Researcher: The target is an archaeal PemK/MazF family toxin from a type II toxin-antitoxin system: MIIMSKPKFVEGDIVYCHLPKKEKAEFMENKLSLLLIKRSYGNFNVCRITKKLWKGVLTFKITNEDLEEGKLKAIPSYVVLEDIFTVNERRFSKRKKGKLKENVLDKIKEEIRKSIV

The starting antibody Fv is: VH: QVQLVQSGAEVKKPGASVKVSCKASGYSFSDDKYHWVRQAPGQGLEWIGKIDLEDGDKHFNQKFEDRATLTVDRSTSTVYMELSSLRSEDTAVYYCAKEYEDALKYWGQGTTVTVSS VL: DIQMTQSPSSLSASVGDRVTITCRTSGNVDDDLAWYQQKPGKAPKLLIYNADNLADAVPSRFSGSGSGTDYTLTISSLQPEDFATYYCQHSYDDPWTFGGGTKVEIK

The predicted pose of the binder on its target:
């Protein structure tokens, strides 16, 4: 008998994780992050979520109306689209802090796609 | 290892101000959230407020909003809490703490502030 | 503001006992709840965060449970080093607030 279980983490989930700093062997610790795209071997492409709107940085604004589950503690918050990280799910917080509505996740993916052109 | 080292004990008269320092080491200082908590003799823990170093935002327990000031010196990796118009009931141990996953994981050793005539 | 009601305020127990401490919140805190241990003269130590996540280096005899407005800290087999005061605390919104504490005493 095969025991079926739900995936622990899926695209659109919001978690805490450590993110590597550019050109350094250090981490940005405990950063709120959006799981953007699931990859092989439990890896995800993730974007940082911040409450600060950074000058000249491509971001996507979100509020609690954009969430299917959970709560943002800073309103509005900004998904930083210019910095995409690959992080293994074993490094995520044990509990997710929220989840974006699927249509909002789709809009974020479209914004990233448009920025490549 | 993360360490928070606080300034030494203070004795003050009613009406004075006190400024407690909290020096952080063993991790990246930027983008962290720091909290202040106090404990009067024989009493429980009381949250004073927090500072978010990502954007400088500050939030206070309403009880302290008019008297508490939170500042940071990034060059020394030090956060400060100043409490003005001191009264005898402000006699307490004052703790700084660093946030991790919506909890207070790292704590300073505490600073005893005594307010007496 | 969300208020935290912790019970009991104190209890006496023997080594090996199962100890249960409850924390009731005045509004839903959606598992944004932590438990701390504090010994006399020391800073508090994080035991449990997110209601049921065991913090690093905390013995497995500590566990958290509950949801919504009702949360519980359990010590499955009390050890001599567990005699301390325990606090719950929510981080759901500002201000963060602590429970009144539960003093766990020997015997």
């Amino acid at each position: 008998m095969i025991i079926m279980s739900k995936p622990k983490f899926v695209e659109g989930d919001i978690v805490y994780c450590h993110l590597p700093k550019k050109e350094k062997a250090e981490f940005m610790e405990n950063k709120l992050s959006l799981l953007l795209i699931k990859r092989s071997y439990g890896n995800f492409n993730v974007c940082r979520i911040t409450k600060k709107l950074w000058k000249g940085v491509l971001t996507f604004k979100i509020t609690n109306e954009d969430l299917e589950e959970g709560k943002l503690k800073a309103i509005p918050s900004y998904v930083v689209l210019e910095d995409i990280f690959t992080v293994n799910e074993r490094r995520f917080s044990k509990r997710k802090k929220g989840k974006l509505k699927e249509n909002v996740l789709d809009k974020i993916k479209e914004e990233i796609r448009k920025s490549i052109v | 290892q993360v360490q928070l080292v606080q300034s030494g004990a203070e004795v003050k008269k009613p009406g004075a101000s006190v400024k407690v320092s909290c020096k952080a080491s063993g991790y990246s200082f930027s983008d962290d959230k720091y909290h202040w908590v106090r404990q009067a003799p024989g009493q429980g823990l009381e949250w004073i407020g927090k500072i978010d170093l990502e954007d400088g935002d500050k939030h206070f327990n309403q009880k302290f909003e008019d008297r508490a000031t939170l500042t940071v010196d990034r060059s020394t990796s030090t956060v400060y809490m100043e409490l003005s118009s001191l009264r005898s009931e402000d006699t307490a141990v004052y703790y700084c703490a660093k946030e991790y996953e919506d909890a207070l994981k790292y704590w300073g050793q505490g600073t005893t502030v005594t307010v007496s005539s | 503001d969300i208020q935290m009601t912790q019970s009991p305020s104190s209890l006496s127990a023997s080594v090996g006992d199962r100890v249960t401490i409850t924390c009731r919140t005045s509004g839903n805190v959606d598992d944004d709840l932590a438990w701390y241990q504090q010994k006399p003269g020391k800073a508090p130590k994080l035991l449990i965060y997110n209601a049921d996540n065991l913090a690093d280096a905390v013995p497995s005899r500590f566990s958290g449970s509950g949801s919504g407005t009702d949360y519980t800290l359990t010590i499955s087999s009390l050890q001599p080093e567990d005699f301390a005061t325990y606090y719950c605390q929510h981080s759901y919104d500002d201000p963060w607030t602590f429970g009144g504490g539960t003093k766990v005493e020997i015997k």

Where does it sit?

Modeller: On a lysine-rich surface including target Y16, E29, N30, R48, K51, K73, R95 and K97. Antibody residues carry HC (heavy chain) or LC (light chain), numbered sequentially along each; unprefixed residues are the target's. All structures and binding effects here are computed, not measured.

Researcher: What do HC S28N, HC D31S, HC E101P and LC N50G do?

Modeller: They rank worse. Hydrogen bonds to K21, K31, N30 and K97 disappear, one per mutated position. New contacts elsewhere apparently don't compensate, though no single mutation can be blamed.

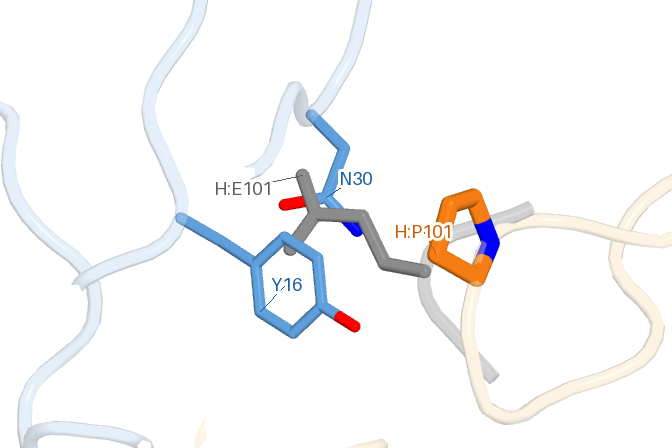
HC E101P near Y16 and N30, with the old binder overlaid on the new pose; old side chains are gray, new orange and target residues blue. In every panel, a dashed line is a polar contact in that particular model; the description keeps to bonds found in a majority of the models.

Researcher: And HC Y27R with LC Y92A?

Modeller: The pair is expected to enhance affinity and becomes the working design. In CDR-H1, arginine keeps tyrosine's contact with E29 and adds a salt bridge, while the small LC A92 gives up K71. HC E54 and HC D57 also gain salt bridges, so the benefit may be distributed.

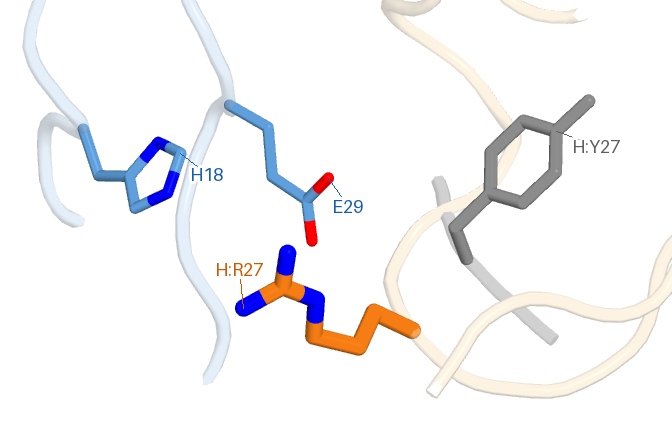
HC Y27R beside H18 and E29.

Researcher: How about HC D31S and HC E54K?

Modeller: They rank far worse, with no reliable placement of the antibody. HC D31 was pairing with K21, and HC E54 with K31 and R48. Removing both acids and facing those positive groups with lysine plausibly turns attraction into repulsion.

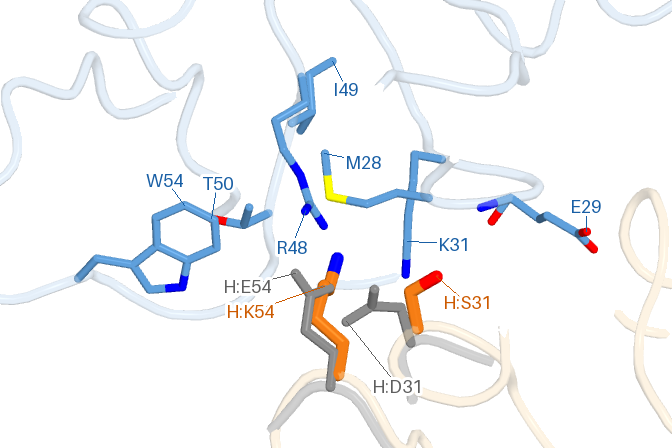
HC E54K and HC D31S overlaid on the earlier pose, near M28, K31 and R48.

Researcher: What about HC Y100G and HC E101Q in CDR-H3?

Modeller: These are predicted to be strongly deleterious. The tyrosine made only light contact, but glutamine loses glutamate's contacts with Y16 and S93 and its backbone hydrogen bond to N30. LC N50 also releases R95 and K97. Glycine may loosen the loop.

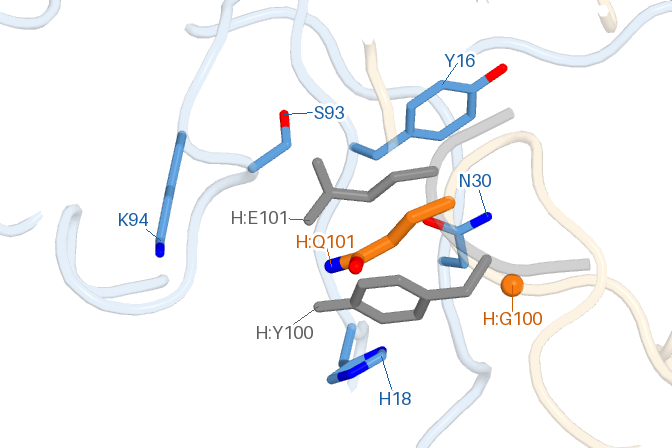
HC E101Q and HC Y100G among Y16, H18, N30 and S93.

Researcher: Suppose the round is HC D57I with LC N50D?

Modeller: That is expected to reduce affinity. LC D50 turns a hydrogen bond with K97 into a salt bridge, but isoleucine loses aspartate's bridge to K52 and only grazes K51. The CDR-H2 loss may outweigh the gain.

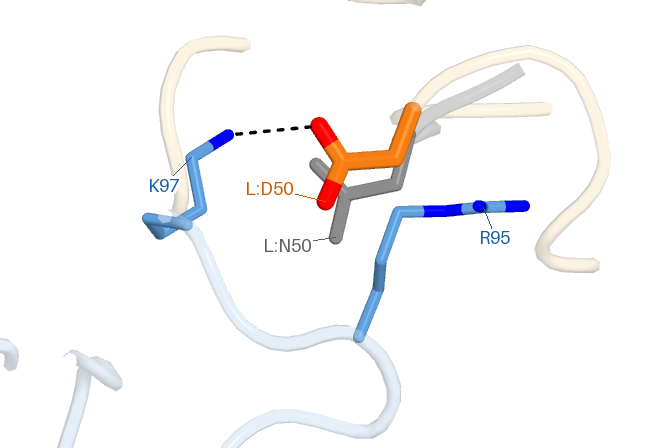
LC N50D beside R95 and K97.

Researcher: Take HC D32S, HC D102G, LC Y49R and LC L54Y.

Modeller: The combination is predicted to be harmful. Serine removes an acid uncomfortably near E29, but glycine forfeits HC D102's hydrogen bond to Y16 and salt bridges to K73 and K97, probably the greater cost. Both LC positions lose touch with K94.

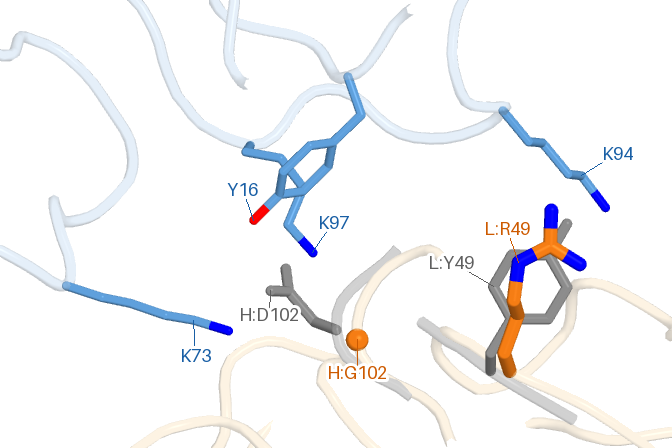
HC D102G and LC Y49R with Y16, K73, K94 and K97.

Researcher: What happens with LC D32F and LC N53T?

Modeller: They are predicted to stabilize the complex and join the working design. Phenylalanine trades salt bridges with K73 and K97 for contact with K71 and K73, while threonine stays against K94, which gains a bridge to LC D56. Lysine's hydrocarbon stem can accommodate a ring, and HC D102 still pairs with K73 and K97, perhaps making the second acid dispensable.

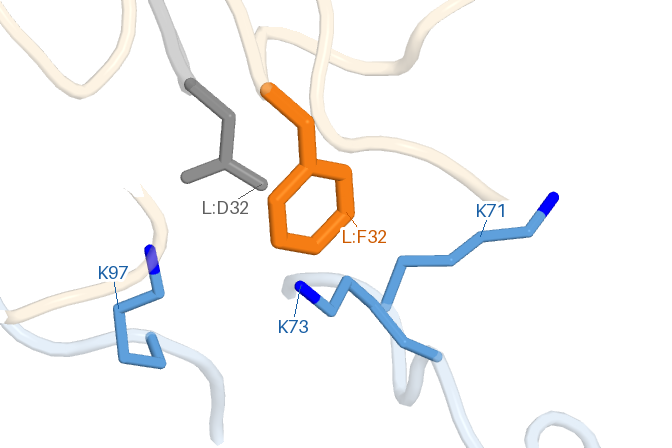
LC D32F among K71, K73 and K97.

Researcher: And HC R27N with HC D102Y?

Modeller: Predicted affinity falls sharply. Asparagine hydrogen-bonds to E29 and tyrosine keeps the hydrogen bond to Y16, but the salt bridges at both positions vanish. Preserving contact without charge seems insufficient here.

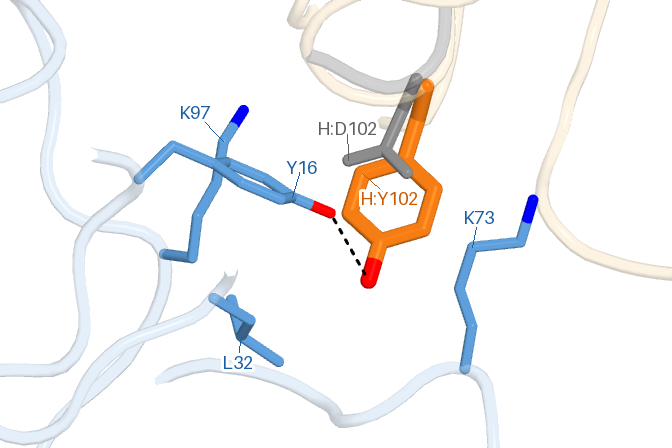
HC D102Y with Y16, L32, K73 and K97.

Researcher: How do HC R27K and HC E101I fare?

Modeller: Worse in the ranking. Lysine retains the charge yet loses the bridge to E29. Isoleucine still meets Y16, but the S93 contact and backbone hydrogen bond to N30 go. Either mutation could be responsible.

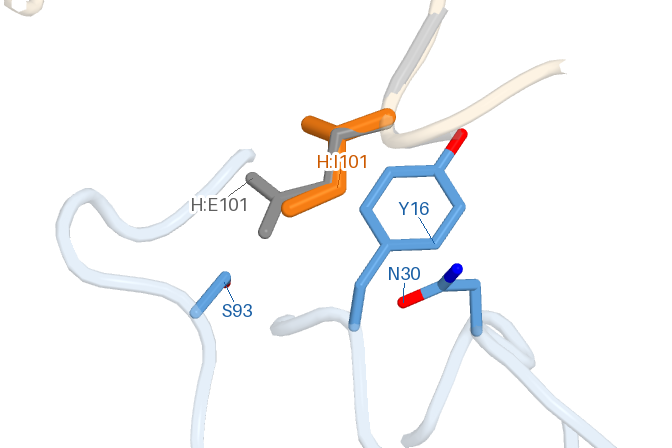
HC E101I near Y16, N30 and S93.

Researcher: What of HC Y100T and LC A92L?

Modeller: The predicted effect is roughly neutral, so neither is kept. Threonine has less contact with N30 than tyrosine, while leucine reaches K71, which alanine does not. These may cancel, or both positions may be tolerant.

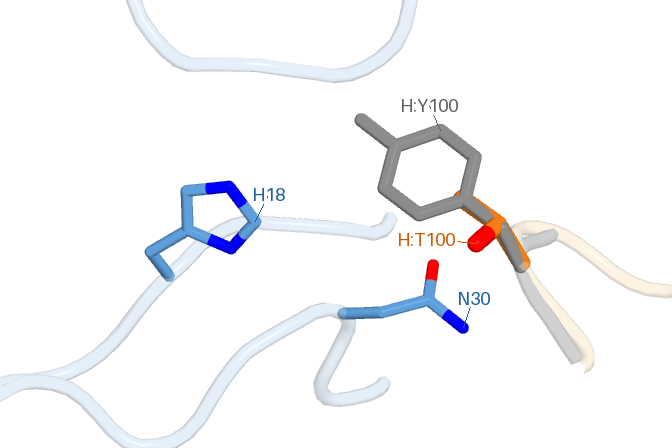
HC Y100T near H18 and N30.

Researcher: Consider HC R27K, HC S28G, HC Y100F and LC D52L.

Modeller: This set is predicted to be beneficial and becomes the working design. Phenylalanine keeps the N30 contact without tyrosine's hydroxyl, and leucine lies against R95 where aspartate formed a salt bridge. Lysine loses the E29 bridge, and glycine loses serine's hydrogen bond to the F27 backbone. The contacts don't explain the gain, but HC R27K's presence points suspicion at HC E101I in the earlier round.

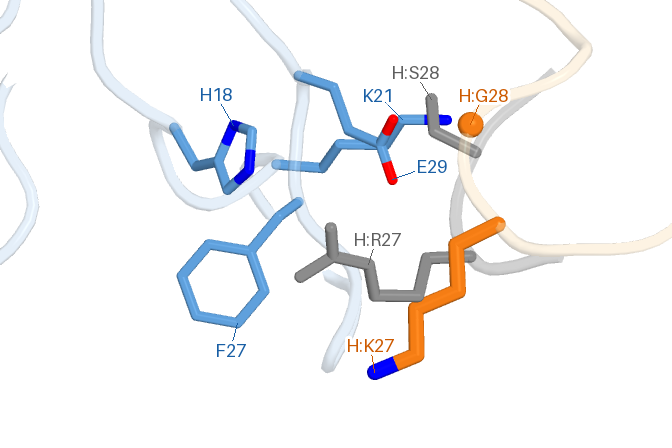
HC R27K and HC S28G near K21, F27 and E29.

Researcher: What about HC D57R and HC E101Y?

Modeller: They are predicted to destabilize the complex severely, leaving its geometry uncertain. HC D57 was bridging K51 and K52, which would likely repel arginine. Tyrosine may also crowd glutamate's place against Y16 and S93.

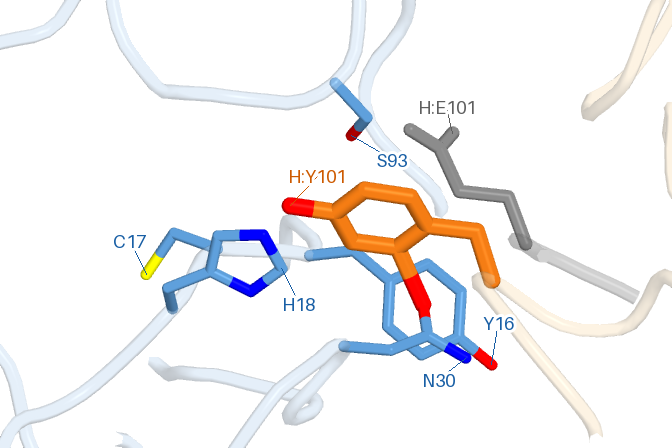
HC E101Y among Y16, H18, N30 and S93.

Researcher: And HC D55Y, HC D102W, LC D30Q and LC Y49D?

Modeller: That round ranks far worse, without a dependable binding arrangement. The three replaced aspartates held salt bridges: HC D55 to K51, HC D102 to K73 and K97, and LC D30 to K71. An acid at LC 49, where tyrosine just brushed K94, seemingly cannot make up for them.

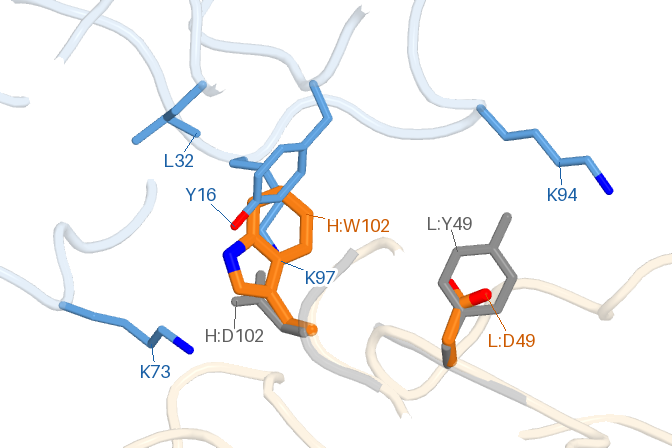
HC D102W and LC Y49D overlaid on the earlier pose, near Y16, K73, K94 and K97.

Researcher: What about HC E54K with LC F32D?

Modeller: The pair is predicted to be very harmful, and no convincing complex emerges. Aspartate removes the ring lying against K73 and K97, but earlier designs tolerate it. The likelier cause is again lysine facing K31 and R48.

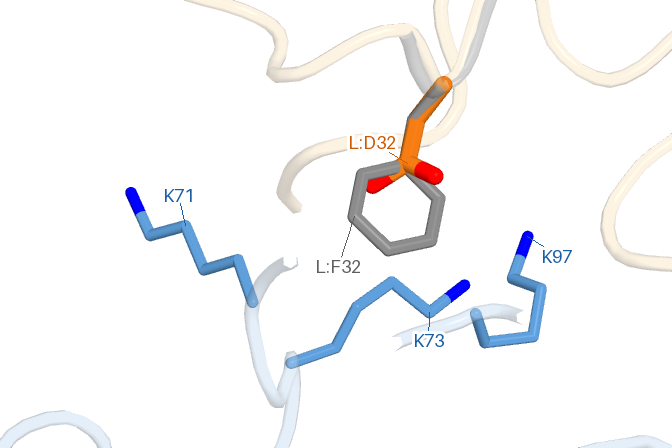
LC F32D overlaid on the earlier pose, with K71, K73 and K97.

Researcher: Which design is best overall?

Modeller: The one carrying HC Y27K, HC S28G, HC Y100F, LC D32F, LC D52L, LC N53T and LC Y92A. It ranks far better than the start, with a confidently predicted interface: VH: QVQLVQSGAEVKKPGASVKVSCKASGKGFSDDKYHWVRQAPGQGLEWIGKIDLEDGDKHFNQKFEDRATLTVDRSTSTVYMELSSLRSEDTAVYYCAKEFEDALKYWGQGTTVTVSS VL: DIQMTQSPSSLSASVGDRVTITCRTSGNVDDFLAWYQQKPGKAPKLLIYNALTLADAVPSRFSGSGSGTDYTLTISSLQPEDFATYYCQHSADDPWTFGGGTKVEIK

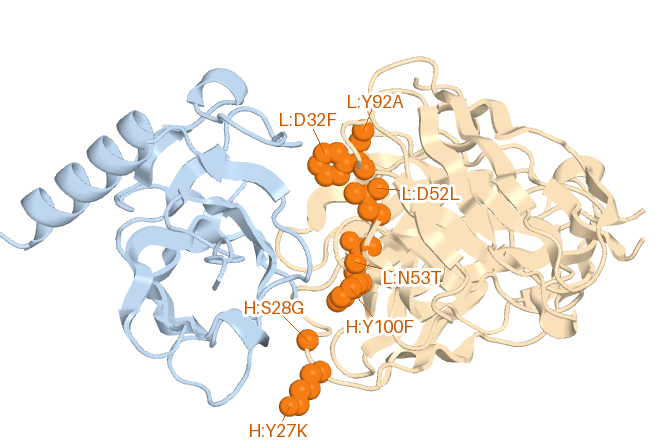
The final complex, target pale blue and binder pale orange, with side chains differing from the start as orange spheres.

Researcher: So what does this target want?

Modeller: The predictions favor acids facing its basic patches: HC E54 at K31 and R48; HC D52, HC D55 and HC D57 around K51 and K52; and HC D102 at K73 and K97, also hydrogen-bonded to Y16. They favor keeping HC E101 against Y16 and S93, with HC K98 opposite E29.

Not every positive residue needs another acid. The best design places nonpolar LC F32 against K73 and K97, and LC L52 against R95, with acids still nearby, and HC F100 against N30.

Because mutations come in groups, individual roles remain inferences. Still, the predictions argue against positive side chains at HC 54 or HC 57, and against replacing HC E101 or HC D102 with uncharged residues.